Engineer: The target is the PRD domain of the transcription antiterminator LacT from Lacticaseibacillus casei: NIPIDVVTTTYEIIDVAQKQYRLKVLDYIYITLSDHIYEAYKRYQAGTYQETMVPDFHIQYPAEYAVAKQALQIIATNLGVQFPQSEIKNLALHFINASGEDDGE

The starting binder is a nanobody, numbered sequentially like the target: EVQLLESGGGEVQPGGSLRLSCAASGFTLSDYNMSWYRQAPGKQREWVSVIFFNGRTAYAESVKGRFTISRDNAKNTLYLQMSSLRAEDTAVYYCAKAASRFSLDIDYWGQGTLVTVKP

Predicted complex (target, then binder):
């Protein structure tokens, strides 16, 4: 089960995406993003977090990247963990994949 | 079990076109983020393009406007249409399967297909 502070952090991030950046997102993001953040948090606290070599999509998906950058700050504030900058790419992927734009924009 | 088999590589003149194919087995291709990578002689493997499970796409800047990633879900096959080919596109091209819908971490690679663009 996911801790309440991870759940509320996830909801705050998704709220930023929807209200500040006007992203339409499918409801499964609430589950997938909270799972991701909790798994990343556990690995970071255990010293087993590994940066992945994820491609950079910020030119093609600037809003999703901007949300992900804010998400890193929200996570640091709420959960006390400073994920490396490469984590922005993983967080953005959740918004890219959960787009409510059914035709792939 | 999971297999990725690339084909369609070959020699081509500058400005030419090739279509690469990647036949997937052991999984449903459209359930995962699928990518093309390439490795030129003496260089690190580099990302070329991705098609996300929801059909959105992205490209490395060096190939944007020249390459098109696509898939045929009925044939369980990933494609890379390459046009306006240049000498720097010479590389072994690899099909890559992401580990999950929400990751670009690669858990399976194809064996690769060689593309040679003559100088």
């Amino acid at each position: 089960n996911i801790p309440i502070d991870v759940v509320t952090t996830t909801y705050e991030i998704i709220d930023v995406a929807q209200k500040q950046y006007r992203l339409k997102v499918l409801d499964y993001i609430y589950i997938t993003l909270s799972d991701h953040i909790y798994e990343a948090y556990k690995r970071y606290q255990a010293g087993t977090y590994q940066e992945t070599m994820v491609p950079d999509f910020h030119i093609q998906y600037p809003a999703e990247y901007a949300v992900a950058k804010q998400a890193l700050q929200i996570i640091a504030t709420n959960l006390g963990v400073q994920f490396p900058q490469s984590e922005i790419k993983n967080l953005a992927l959740h918004f890219i994949n959960a787009s409510g734009e059914d035709d792939g924009e | 079990e999971v297999q990725l088999l690339e084909s369609g590589g070959g020699e081509v003149q500058p400005g030419g076109s090739l279509r690469l194919s990647c036949a997937a087995s052991g999984f449903t291709l459209s359930d995962y983020n699928m990518s093309w990578y390439r490795q030129a002689p003496g260089k690190q493997r580099e990302w070329v393009s991705v098609i996300f499970f929801n059909g959105r796409t992205a490209y490395a800047e060096s190939v944007k406007g020249r390459f098109t990633i696509s898939r045929d879900n009925a044939k369980n096959t990933l494609y890379l249409q390459m046009s306006s080919l240049r000498a720097e596109d010479t590389a072994v091209y690899y099909c890559a399967k992401a580990a999950s819908r929400f990751s670009l971490d690669i858990d399976y690679w194809g064996q690769g297909t060689l593309v040679t663009v003559k100088p």

Where do they meet?

Analyst: Binder Trp47, Val50, Phe52 and Leu104 cover a hydrophobic patch formed by target Pro55, Phe57, Leu93 and Ile96. In CDR2, Asn54 and Arg56 hydrogen-bond to the target backbone, and Arg56 forms a salt bridge with target Glu64. Every structure and outcome here is computed, not measured.

Engineer: If the binder acquires Ala98Trp/Ala99Ser/Leu104Tyr/Ile106Ala, which way does binding move?

Analyst: Upward, by prediction, making this the parent sequence. In CDR3, Tyr104 keeps leucine's contacts, adds target Val54 and Lys89, and hydrogen-bonds to the latter's backbone. Trp98 reaches target Pro55, while binder positions 99 and 106 make no lasting contact. The larger rings plausibly cover the patch better, though no change is isolated.

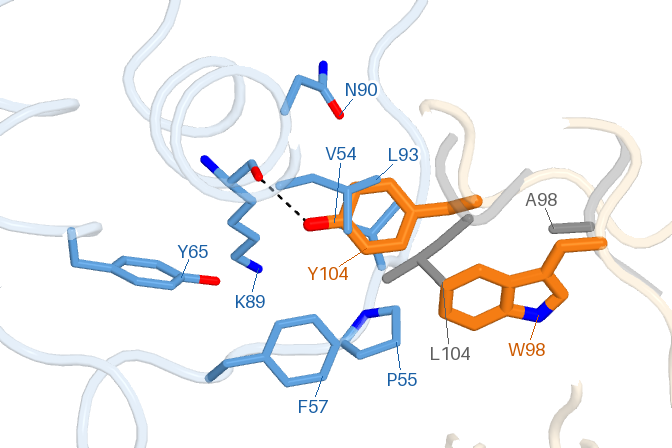
Leu104Tyr/Ala98Trp near target Pro55, Phe57 and Lys89, with old side chains gray, new ones orange and target residues blue. The close-ups each come from a single predicted structure, whose polar contacts are dashed; the text follows the consensus of the predictions, so the two can differ.

Engineer: Would you expect Phe53His/Phe102Asn/Tyr104Phe to loosen the hold?

Analyst: No, the predicted hold tightens, and this becomes the parent sequence. His53 in CDR2 adds a hydrogen bond to target Asn97's backbone. Asn102 retains only target His94, and Phe104 loses the hydroxyl's bond, so the contacts explain the gain poorly.

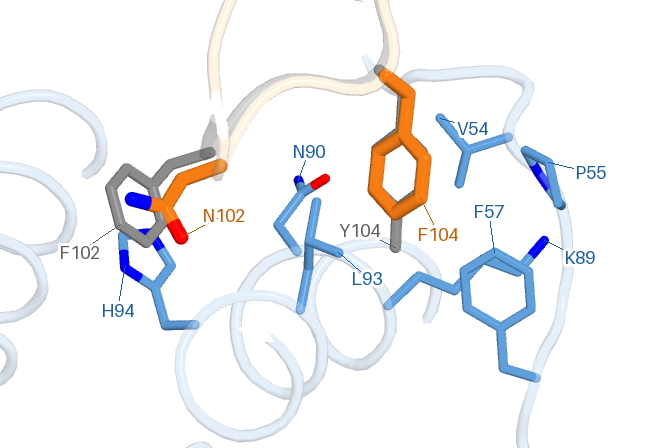
Tyr104Phe/Phe102Asn near target Lys89, Leu93 and His94.

Engineer: Is Leu29Ile/Asn102Phe/Phe104Tyr favourable or unfavourable?

Analyst: Neither; it looks neutral in the model, so the parent sequence stays. Phe102 regains target Tyr28, Thr32 and Asn97, and Tyr104 bonds to target Lys89 again. Ile29 in CDR1 has no stable partner, and binder Asn54 trades its bond to target Asn97 for one to Asp102. Extra contacts need not improve a design.

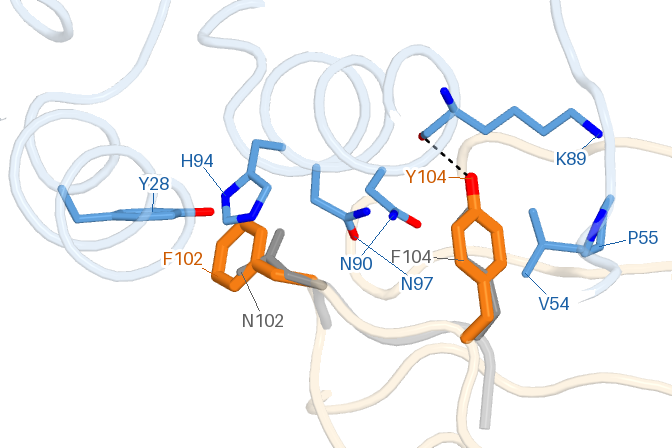
Phe104Tyr/Asn102Phe near target Tyr28, Lys89 and His94.

Engineer: Where would Val50Ser/Phe52Tyr/Arg56Asn/Ala58Asn take binding?

Analyst: Far downward, the model predicts, with no reliable pose. Binder positions 50, 52 and 58 all touch target Phe57 in the parent sequence. Making them more polar while removing Arg56's charge probably undermines both packing and the salt bridge.

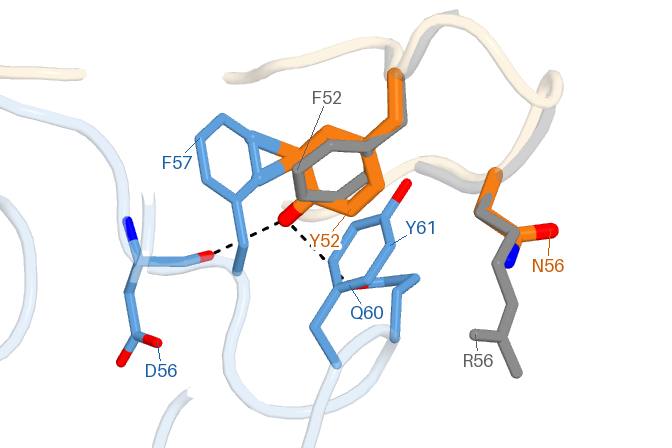
Phe52Tyr/Arg56Asn near target Phe57 and Tyr61, with the old binder overlaid on the new pose.

Engineer: Would Gly55Ser/Arg56Trp/Thr57Val loosen the hold?

Analyst: Yes, the expected hold is much looser, and the placement uncertain. Tryptophan cannot replace arginine's pairing with target Glu64, which is one possible cause. The binder also loses Gly55, which has no regular contact, and Thr57, whose backbone bonds to target Tyr61.

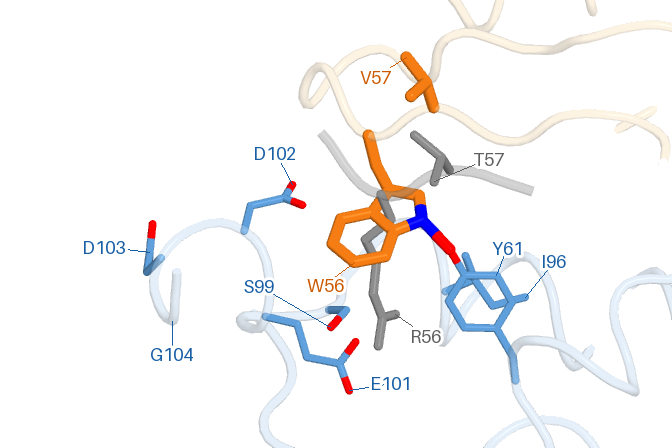
Arg56Trp/Thr57Val near target Tyr61, Ile96 and Ser99.

Engineer: Is Asn54Thr/Gly55Lys/Asn102Thr favourable for binding?

Analyst: Unfavourable, by prediction. Lys55 gains a salt bridge to target Asp103, and Thr102 adds target Thr32. However, Thr54 bonds to the target backbone at Ser99 instead of Ile96 and Asn97, and binder Arg56 loses its backbone bond. The original network may matter more than the added charge pair.

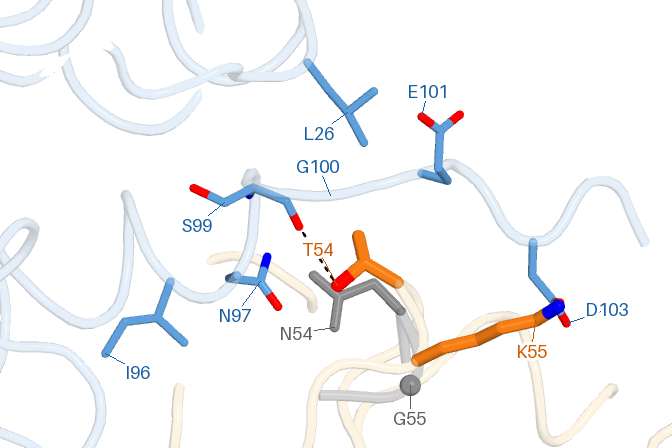
Asn54Thr/Gly55Lys near target Ile96, Asn97, Ser99 and Asp103.

Engineer: With Phe52Val/Arg56His/Ser103Glu/Phe104Val, which way does binding go?

Analyst: Steeply downward in the model, which finds no dependable pose. Small valines replace two rings lying against target Phe57 and Leu93, and histidine is unlikely to keep the salt bridge. Glu103 also puts a charge where serine grazes target Leu93. Any of these could contribute.

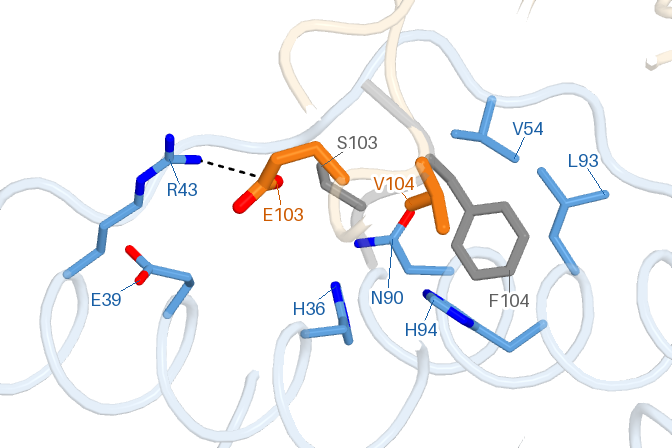
Phe104Val/Ser103Glu near target His36, Val54 and Leu93, with the old binder overlaid on the new pose.

Engineer: Would you expect His53Phe/Ser100Leu/Phe104Tyr to weaken the hold?

Analyst: No, it is predicted to tighten, and this mutant becomes the parent sequence. Tyr104 restores the bond to target Lys89's backbone. Phe53 rests against target Asn97 without histidine's hydrogen bond, while binder Asn102 gains one to that residue. Leu100 makes no persistent contact, so any contribution from it is probably indirect.

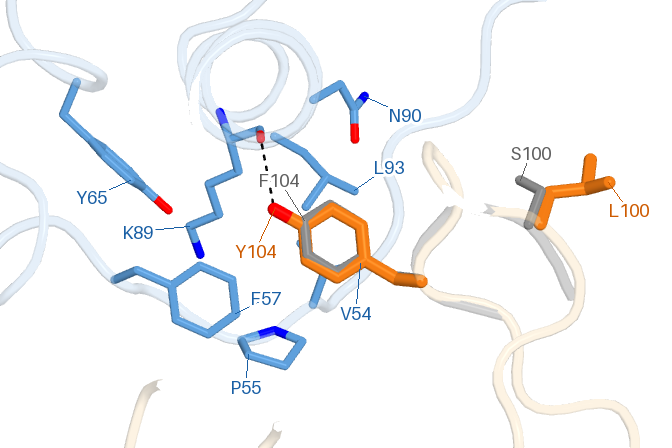
Phe104Tyr/Ser100Leu near target Pro55, Lys89 and Leu93.

Engineer: Is Arg56Phe/Thr57Ser/Ser103Phe/Tyr104Ile favourable or unfavourable?

Analyst: Strongly unfavourable as modelled, and the binder shifts. Phe103 takes over target Val54 and Leu93, while Ile104 moves toward target His36 and Arg43. CDR2 loses its salt bridge and several backbone bonds, which the new packing apparently cannot replace.

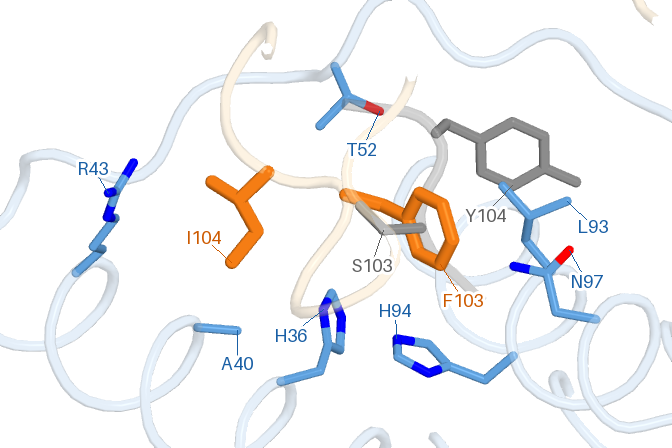
Tyr104Ile/Ser103Phe near target His36, Arg43 and Leu93, with the old binder overlaid on the new pose.

Engineer: Suppose the parent sequence acquires Phe52Ile/Arg56Ile/Tyr104Met. Where does binding move?

Analyst: Far downward, by prediction, with no trustworthy placement. The replacements are hydrophobic, but offer neither rings for target Phe57 and Leu93 nor a charge for target Glu64. Hydrophobicity alone seems insufficient.

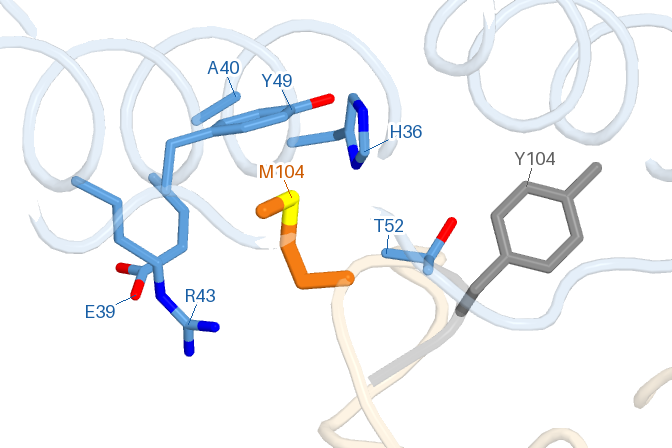
Tyr104Met near target His36, Arg43 and Tyr49, with the old binder overlaid on the new pose.

Engineer: Would Val50Phe/Arg101His/Tyr104Glu loosen the hold?

Analyst: No, the computed hold is about unchanged, and the parent sequence stays. In a shifted pose, Glu104 leaves the patch to form a salt bridge with target Arg43. Phe50 spreads across target Pro55, Phe57 and Leu93, while His101 loses the backbone bond to target Asn97. The new ring and charge pair may offset the losses.

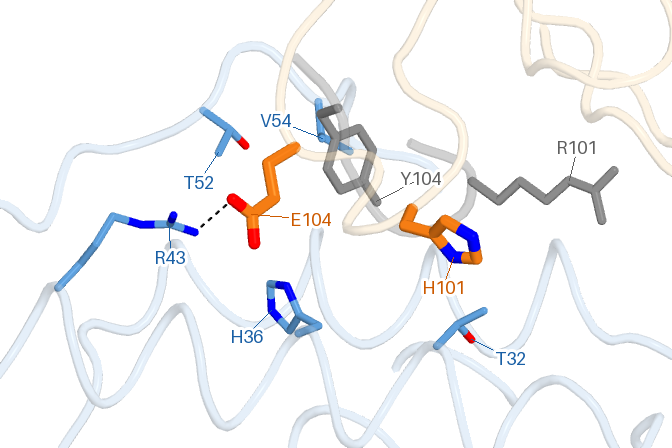
Tyr104Glu/Arg101His near target Thr32, His36 and Arg43, with the old binder overlaid on the new pose.

Engineer: Is Ser99Ala/Leu100Ser/Tyr104Phe favourable for binding?

Analyst: Strongly unfavourable in the prediction, which leaves the pose unresolved. Contacts do not explain this well: binder positions 99 and 100 have no regular partners, and an earlier parent sequence carries both Ser100 and Phe104. The combination may disturb CDR3's shape.

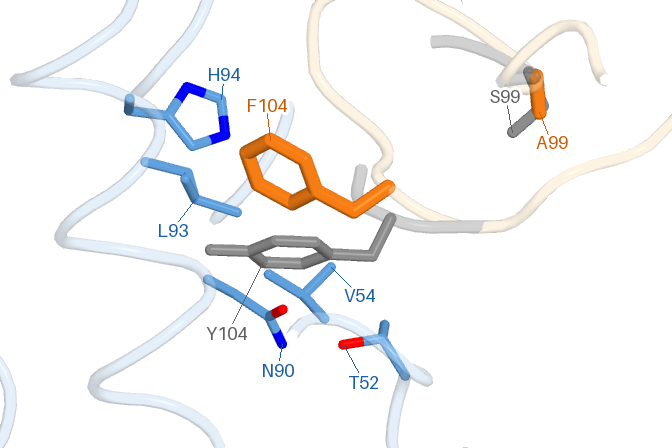
Tyr104Phe/Ser99Ala near target Val54, Leu93 and His94, with the old binder overlaid on the new pose.

Engineer: Which way would Thr57Ile/Ser99Ala/Leu100Ser/Tyr104Met move binding?

Analyst: Sharply downward, as modelled. Ile57 keeps the backbone bond to target Tyr61, and Met104 covers the patch, though without bonding to target Lys89. That seems little to explain so large a fall. Ser99Ala/Leu100Ser recurs here, again suggesting an effect on the loop.

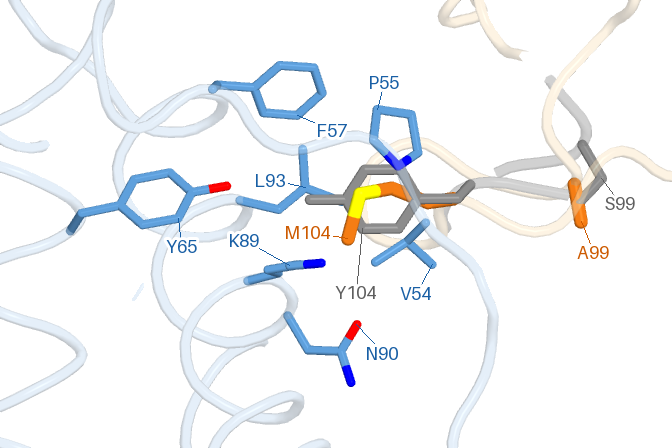
Tyr104Met/Ser99Ala near target Phe57, Lys89 and Leu93.

Engineer: Would you expect Asn33Asp/Thr57Leu/Asn102Ser to loosen the hold?

Analyst: Yes, the predicted hold loosens greatly. Asp33 in CDR1 bonds to target Asn97, and Leu57 keeps backbone bonding, but the binder repositions and Ser102 moves to target His36 and Arg43. Binder Tyr59 and Arg101 lose their backbone bonds, which may outweigh the gains.

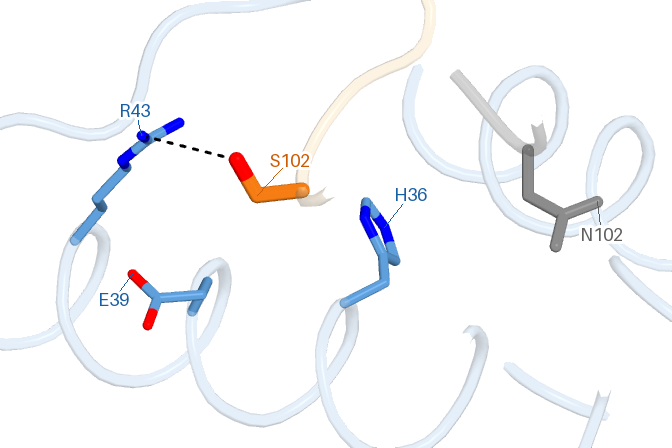
Asn102Ser near target His36, Glu39 and Arg43, with the old binder overlaid on the new pose.

Engineer: Is Asn54Arg/Arg56Asn/Tyr104Asp favourable or unfavourable?

Analyst: Strongly unfavourable by prediction, with an altered pose. Arg54 pairs with target Asp102 instead of bonding to the backbone, and Asn56 bonds to target Tyr61 but loses Glu64. Asp104 leaves the patch and, despite new hydrogen bonds, lies near target Glu87, where like charges may repel.

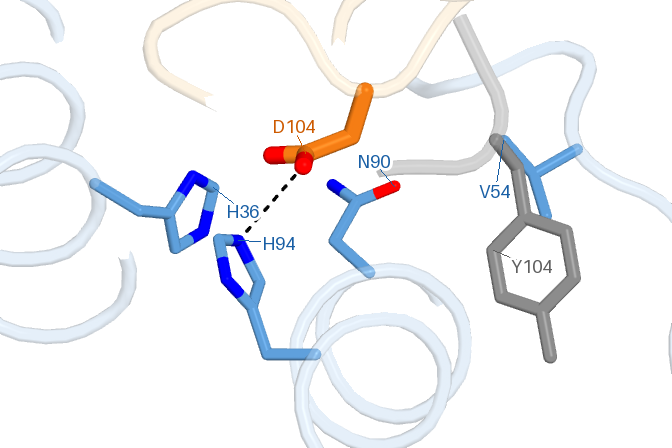
Tyr104Asp near target His36, Asn90 and His94, with the old binder overlaid on the new pose.

Engineer: Which design comes out best overall?

Analyst: The one carrying Ala98Trp/Ala99Ser/Ser100Leu/Phe102Asn/Leu104Tyr/Ile106Ala, predicted to bind far better than the start: EVQLLESGGGEVQPGGSLRLSCAASGFTLSDYNMSWYRQAPGKQREWVSVIFFNGRTAYAESVKGRFTISRDNAKNTLYLQMSSLRAEDTAVYYCAKWSLRNSYDADYWGQGTLVTVKP

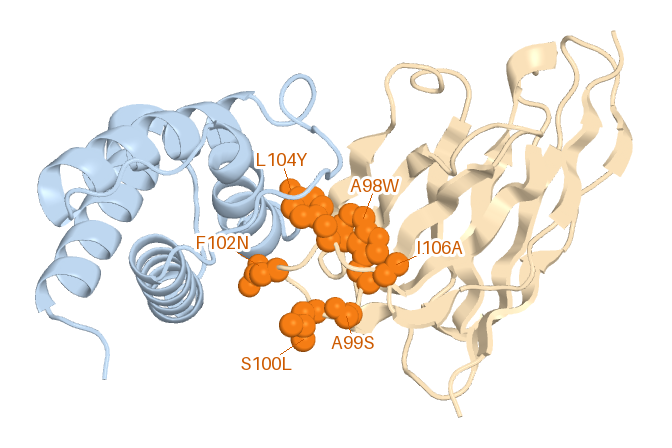
The final complex, with the target pale blue, the binder pale orange and side chains that differ from the start as orange spheres.

Engineer: What does this target want from a binder?

Analyst: The predictions favour hydrophobic cover over target Pro55, Phe57 and Leu93, supplied by binder Trp47, Val50, Phe52, Ala58, Trp98 and Tyr104. Tyrosine at 104 adds a backbone hydrogen bond, although phenylalanine, and even glutamate in another pose, serve in certain combinations.

They also favour polar anchors: binder Asn54 against the target backbone at Ile96 and Asn97, and a long, positive Arg56 against target Glu64. Binder Thr57, Tyr59 and Arg101 bond through their own backbones, while Asn102 meets target His94 and Asn97.

The predictions argue against replacing binder Arg56 or Thr57, making CDR2's hydrophobic face polar, or dropping Ser99 and Leu100 together. Every such mutant fares far worse, though always with other changes present, so the blame remains an inference.